User: My target is a RelE/ParE family toxin from a type II toxin-antitoxin system, and my binder is an antibody Fv.

Target: MSPKRGDRVTVPPPDDEWDVRFGTSEAVRGWEELCRLALSNTRRCLEALRSEPRSRSNHERQHRLRGDLATHQHNGRNLEQWEYEVTSGGRVRYVINDDDRTIWIVYASPRHPKDTDR

Starting binder: VH: EVQLVQSGAEVKKPGASVKVSCKASGYSFTDSIFHWVRQAPGQGLEWIGGIMLFLESTKYRQKFQGRVTMTADTSTSTVYMELSSLRSEDTAVYYCARTRFISVGEEDRTMIDVWGQGTLVTVSS VL: DVQVTQSPSSLSASVGDRVTITCRSSQSLLQVNGRNALSWYLHKPGKAPQLLIYEASNRASGVPDRFSGSGSGTDFTLTISSLQPEDFATYYCMQNYRPIYTFGQGTKVEIK

Predicted starting complex, target first:
Amino acid sequence: MSPKRGDRVTVPPPDDEWDVRFGTSEAVRGWEELCRLALSNTRRCLEALRSEPRSRSNHERQHRLRGDLATHQHNGRNLEQWEYEVTSGGRVRYVINDDDRTIWIVYASPRHPKDTDR
Amino acid sequence: EVQLVQSGAEVKKPGASVKVSCKASGYSFTDSIFHWVRQAPGQGLEWIGGIMLFLESTKYRQKFQGRVTMTADTSTSTVYMELSSLRSEDTAVYYCARTRFISVGEEDRTMIDVWGQGTLVTVSS
Amino acid sequence: DVQVTQSPSSLSASVGDRVTITCRSSQSLLQVNGRNALSWYLHKPGKAPQLLIYEASNRASGVPDRFSGSGSGTDFTLTISSLQPEDFATYYCMQNYRPIYTFGQGTKVEIK
């Protein structure tokens, strides 16, 4: 069994945590790659998303994106977009849906996204 | 010390199923990827599939898809491989093995370094 | 699927000889982190496989320094600088770039 778009990234969340799901097929593949290359850091990312997706204390790794990247369209909705720095080159981008308390991972890769290289 | 201890040898008839267990001790069970590898008589090593416990993800070589199931029981730190619809060519020694992650800076080094002792499965009429 | 092919399939050598075994991959094993996803194993009848080399060139813990690995991308080599009596075995390369993982067909080393 392999994860697919829409799948929950891990077990169902406790009441006080966010539900973290894959929003794109590319995110599934990138997350699996991060797990194979940097499992400890990827686990820390998942824990941060489940508990504090809008962390204000984790500035080195977690921040809301700006400009054209400040929102991302997910299933017809423009949701606020954040980025987590998993490794020096690895990034996870996610959007937050407050309506159902769900975090959608929309991008994951062990290398820098090109749109932030400038 | 990290060890993988497998269940004992099995003799099966064609068409039956076999379920091999692999009990892990040592390091965190859920931070591991477990693999199953077999060697038929006179043949080389063949990777069957693996299970990544953190993501609850399984991957199987296509020739085994539909006949193999890999599961884990975290309460006993045990992984299982079940192979169904057995044929004589499934006679082999089956090994479990474990990927280890060692942190080096912001990256992990990965290696499949710990292997079980092997389980002989004999399929005969 | 990524295939890896070893050469030779077998060889005979004397104690003290330098032995080289090659492994060629159907596609690059160089990962985005700059490390090659290629391992070498030693396997003796009745024993579990033993990891010798990981990430193409790193010796596993407890492996004698007569074993070394080299190469990058698609072409890799295992070298035994001075063959010892305990080194007769079958040697396998394995790619772990991404599932499905694959082993080479093996190289049987016989000591005369």

Where is the site?

Reply: It centres on the target's largely helical stretch from Trp31 to Leu46, flanked by the N-terminus and the loops around Ser88 and Pro110. Numbering runs sequentially along each chain, with no antibody scheme. All structures and outcomes here are computed rather than measured, with each effect judged by comparing predicted interfaces. Every trial mutates the best design so far, the template, and is compared with it.

User: Is heavy T110Q something I'd regret ordering, binding-wise?

Reply: Not really; predicted binding is about the same. In CDR-H3, Thr110 only grazes target Arg36. The longer glutamine lies against that arginine and hydrogen-bonds to its backbone, but heavy Phe101 loses its own contact with Arg36. Gain and loss may cancel, and the template keeps threonine.

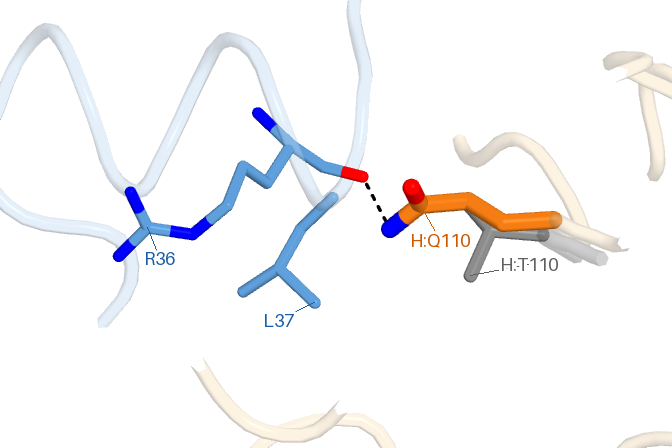
Heavy T110Q beside target Arg36 and Leu37, with the old side chain gray, the new one orange and target residues blue. These views use one predicted model apiece and draw its polar contacts as dashes; the text follows the consensus of the predictions, so the two can differ.

User: Rate heavy E106V as a modification.

Reply: Harmful, the prediction says. Glu106 in CDR-H3 rests against target Ser88, and its backbone hydrogen-bonds to target Asn41. The valine variant has no reliable placement. A short, branched side chain may suit these polar surroundings poorly or shift that backbone, so Glu106 stays.

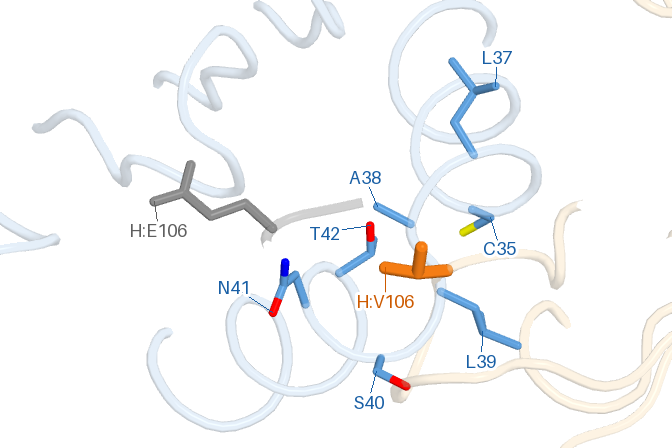
Heavy E106V laid onto the template's pose, near target Leu39, Ser40 and Asn41.

User: What's the binding outcome of heavy F54R?

Reply: A large predicted reduction. Phe54 in CDR-H2 nestles among target Cys35, Leu39, Thr42, Arg43 and Leu46, and with arginine the complex becomes uncertain. This mostly hydrophobic patch probably disfavors a positive charge, especially next to Arg43. The template keeps phenylalanine.

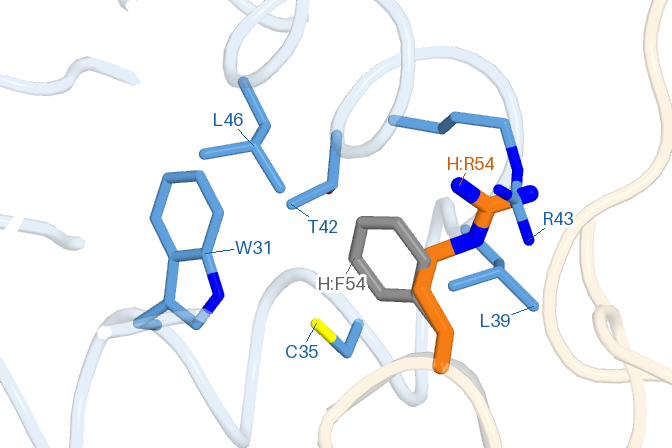
Heavy F54R overlaid on the template's pose, among target Cys35, Leu39, Arg43 and Leu46.

User: Is heavy D31E an upgrade?

Reply: No, more of a sidegrade as modelled. Asp31 in CDR-H1 leans on target Arg43 and forms a salt bridge with it, and glutamate does both too, suggesting that either length serves. A hydrogen bond also appears between heavy Ser57 and target Ser2, without evident benefit. Asp31 stays.

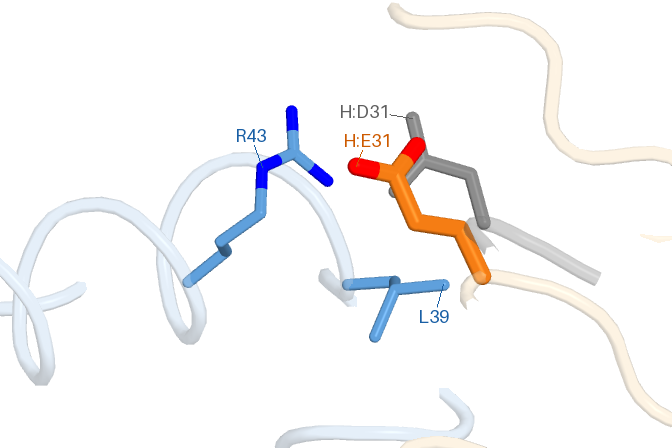
Heavy D31E with target Leu39 and Arg43.

User: Briefly: heavy E107N and binding?

Reply: It is predicted to impair it severely. Glu107 in CDR-H3 only brushes target Ser88, yet the asparagine variant cannot be placed with confidence. So faint a contact doesn't explain the loss. The template is unchanged.

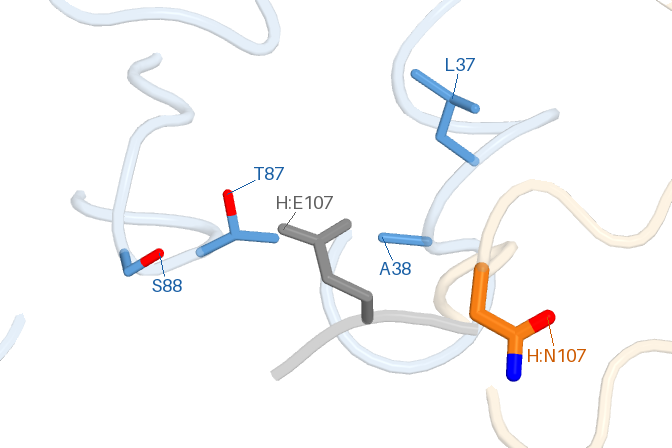
Heavy E107N laid onto the template's pose, near target Leu37, Ala38, Thr87 and Ser88.

User: Would I regret ordering light N33F?

Reply: Probably; computed binding gets far worse. Asn33 in CDR-L1 just reaches target Leu37, and phenylalanine leaves the binding mode unresolved. The ring may be too bulky there, though the contacts don't establish that. Asparagine stays.

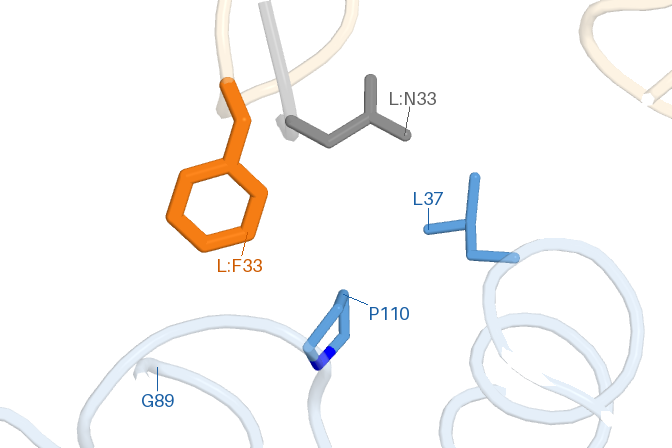
Light N33F overlaid on the template's pose, near target Leu37, Gly89 and Pro110.

User: How would you rate heavy S57L?

Reply: Harmful, going by the prediction. Ser57 in CDR-H2 skims target Ser2, Pro3 and Glu32, while leucine yields no dependable pose. A small polar residue plausibly fits beside that acidic side chain better than a larger, greasy one. The template keeps serine.

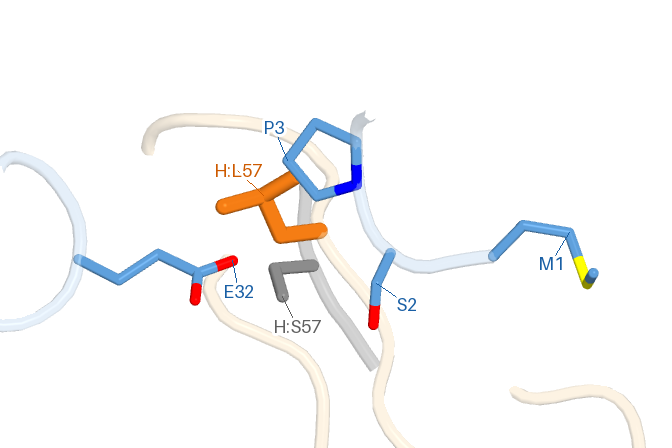
Heavy S57L with target Met1, Ser2, Pro3 and Glu32.

User: What does light V32Y do to binding?

Reply: No meaningful shift is predicted. Val32 in CDR-L1 sits against target Pro110, and tyrosine extends that contact to target Leu37 and Arg111. Meanwhile heavy Phe101 loses its contact with target Arg36, which may offset the added surface. The mutation is not carried forward.

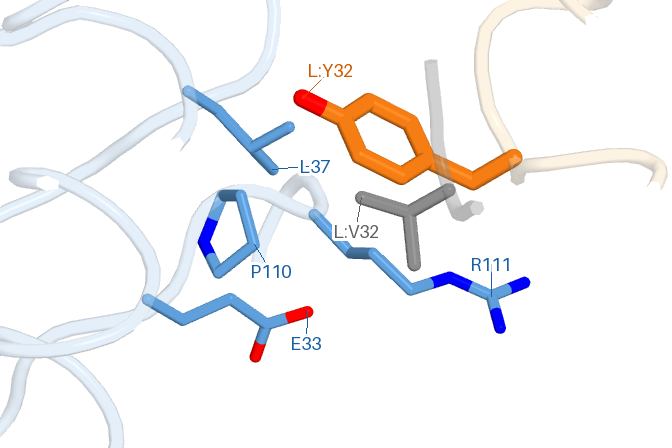
Light V32Y with target Glu33, Leu37, Pro110 and Arg111.

User: Is heavy D108G an upgrade?

Reply: No, a steep predicted downgrade. Asp108 in CDR-H3 lies against target Ala38 and hydrogen-bonds to the backbone of target Leu39. With glycine, no trustworthy arrangement emerges. Removing the side chain probably costs those contacts and may loosen the loop, so aspartate stays.

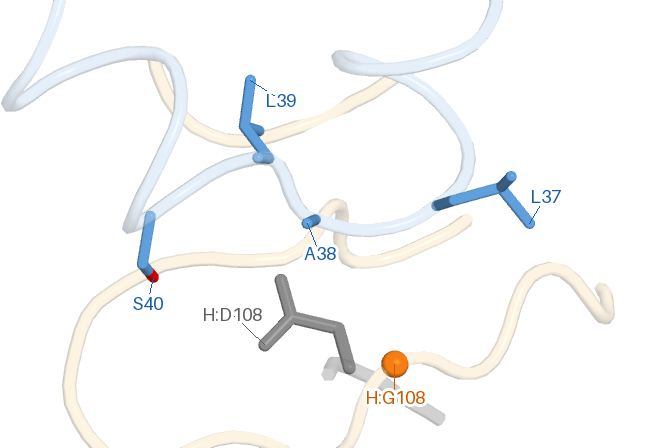
Heavy D108G laid onto the template's pose, beside target Leu37, Ala38, Leu39 and Ser40.

User: In short, heavy M52F and binding?

Reply: It impairs modelled binding badly. Met52 in CDR-H2 presses against target Cys35, whereas the phenylalanine variant has no convincing placement. Both are hydrophobic, so shape is the likely issue: methionine can bend where a rigid ring cannot. Met52 remains.

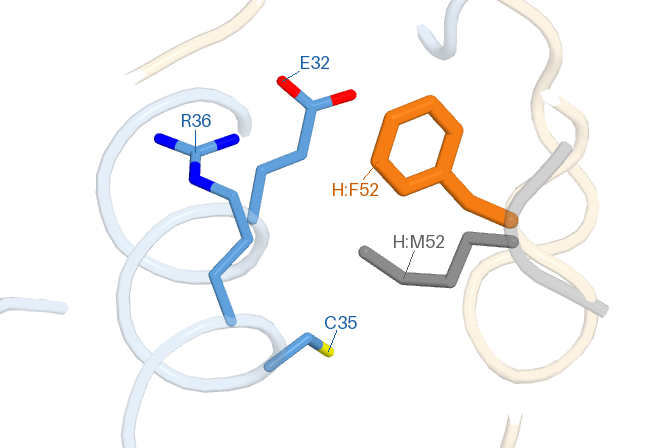
Heavy M52F overlaid on the template's pose, near target Glu32, Cys35 and Arg36.

User: Is heavy S103E an order I'd regret?

Reply: No, it improves predicted binding. Ser103 in CDR-H3 hardly meets target Ser40, while glutamate reaches target Arg44 and forms a salt bridge. Its length and negative charge together probably account for the gain. This variant becomes the template.

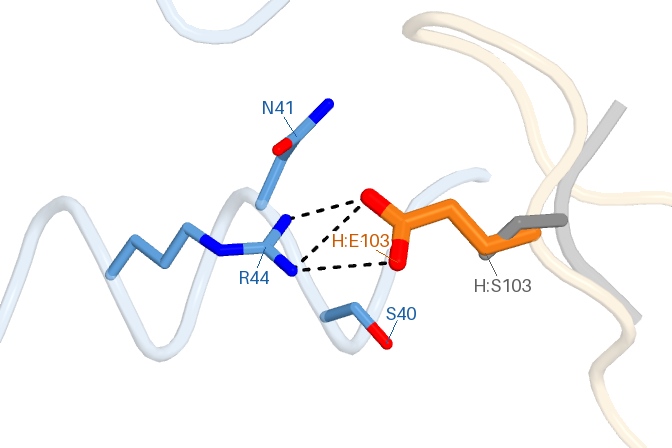
Heavy S103E with target Ser40, Asn41 and Arg44.

User: Rate heavy E56L on that template.

Reply: Beneficial, as computed. At this CDR-H2 position, glutamate and leucine alike make only glancing contact with target Met1, Ser2 and Pro3, so local contacts don't explain the result. Elsewhere, heavy Asp108 gains a hydrogen bond to target Ser40, which could point to an indirect effect. Leu56 joins Glu103 in the template.

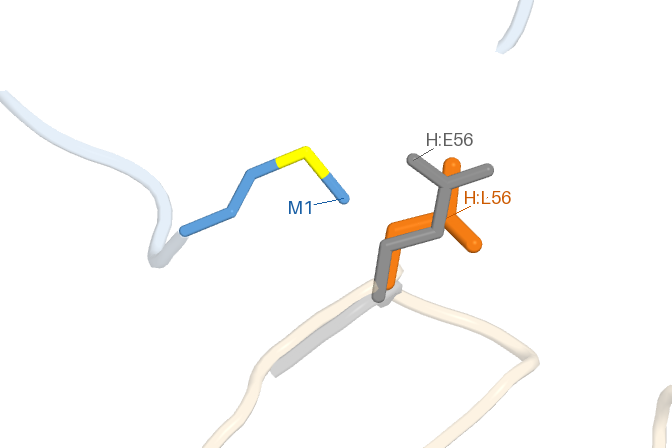
Heavy E56L beside target Met1.

User: What's the binding outcome of heavy E103A?

Reply: A sharp reduction is expected. The template's Glu103 rests on target Ser40 and pairs with target Arg44, and alanine leaves the pose in doubt. Losing the salt bridge probably contributes, but serine lacks it too and still gives a defined interface, so polarity may also matter. Glutamate stays.

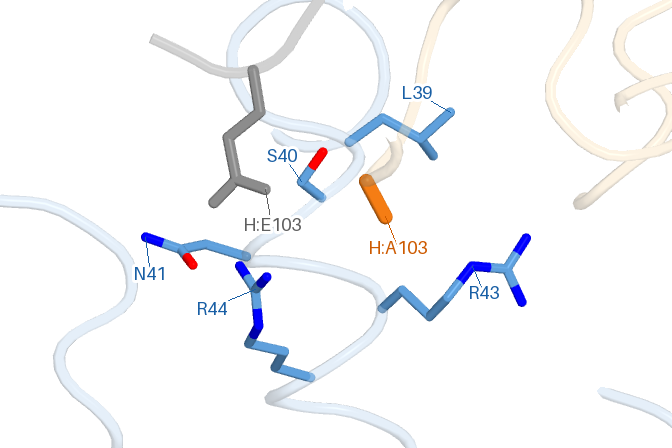
Heavy E103A laid onto the template's pose, near target Ser40, Asn41, Arg43 and Arg44.

User: Is heavy E107Y an upgrade?

Reply: Yes, a predicted upgrade. In this template Glu107 lies against target Thr87, and tyrosine keeps that contact while also covering target Leu37. Nearby, heavy Asp108 settles against target Leu39, and heavy Glu106 gives up a salt bridge with target Arg61 while gaining packing and a hydrogen bond with target Ser88. Given the asparagine trial, reach may matter more than charge at position 107. Tyrosine enters the template.

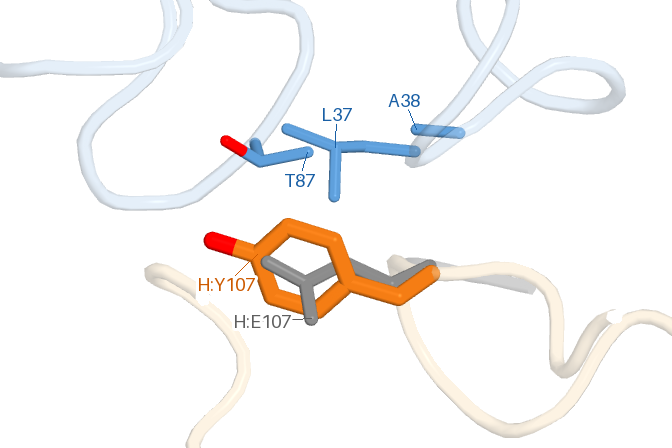
Heavy E107Y with target Leu37, Ala38 and Thr87.

User: Which design ranks best overall?

Reply: The one carrying heavy S103E, E56L and E107Y, with the light chain unchanged. Its predicted interface is confident and ranks far above the starting one.

Final binder: VH: EVQLVQSGAEVKKPGASVKVSCKASGYSFTDSIFHWVRQAPGQGLEWIGGIMLFLLSTKYRQKFQGRVTMTADTSTSTVYMELSSLRSEDTAVYYCARTRFIEVGEYDRTMIDVWGQGTLVTVSS VL: DVQVTQSPSSLSASVGDRVTITCRSSQSLLQVNGRNALSWYLHKPGKAPQLLIYEASNRASGVPDRFSGSGSGTDFTLTISSLQPEDFATYYCMQNYRPIYTFGQGTKVEIK

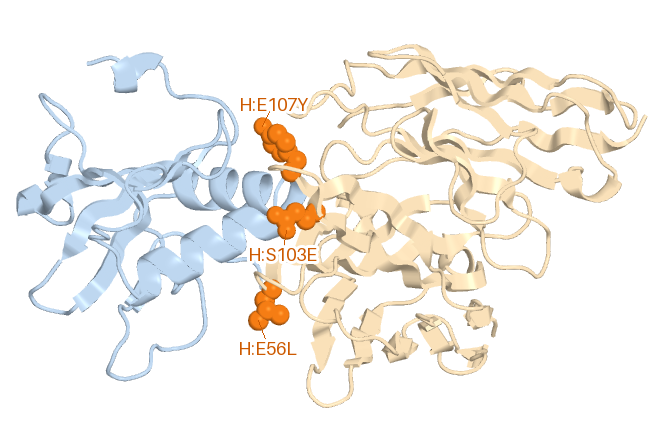
The whole final complex, with the target pale blue, the binder pale orange and the side chains that differ from the start as orange spheres.

User: So what does this target want from a binder?

Reply: The predictions favor an interface led by the heavy chain, with a hydrophobic centre in CDR-H2. Flexible Met52 meets target Cys35, and aromatic Phe54 sits among target Cys35, Leu39 and Leu46. Heavy Leu55, untested here, lies against target Pro3, Phe22 and Trp31.

Around that centre, they favor acidic heavy-chain residues: aspartate or glutamate at 31 for target Arg43, Glu103 for target Arg44, Glu106 by target Asn41 and Ser88, and Asp108 for the target backbone at Leu39 and Ser40. They also prefer tyrosine at heavy 107, spanning target Leu37 and Thr87, and leucine at heavy 56, for less clear reasons.

They disfavor arginine at heavy 54, bulkier hydrophobic residues at heavy 52, heavy 57 and light 33, and the shorter replacements tried at heavy 103, 106, 107 and 108. Extra contacts from heavy 110 or light 32 bring no predicted gain, possibly because heavy Phe101 loses its hold on target Arg36, so judge each new contact alongside whatever it displaces.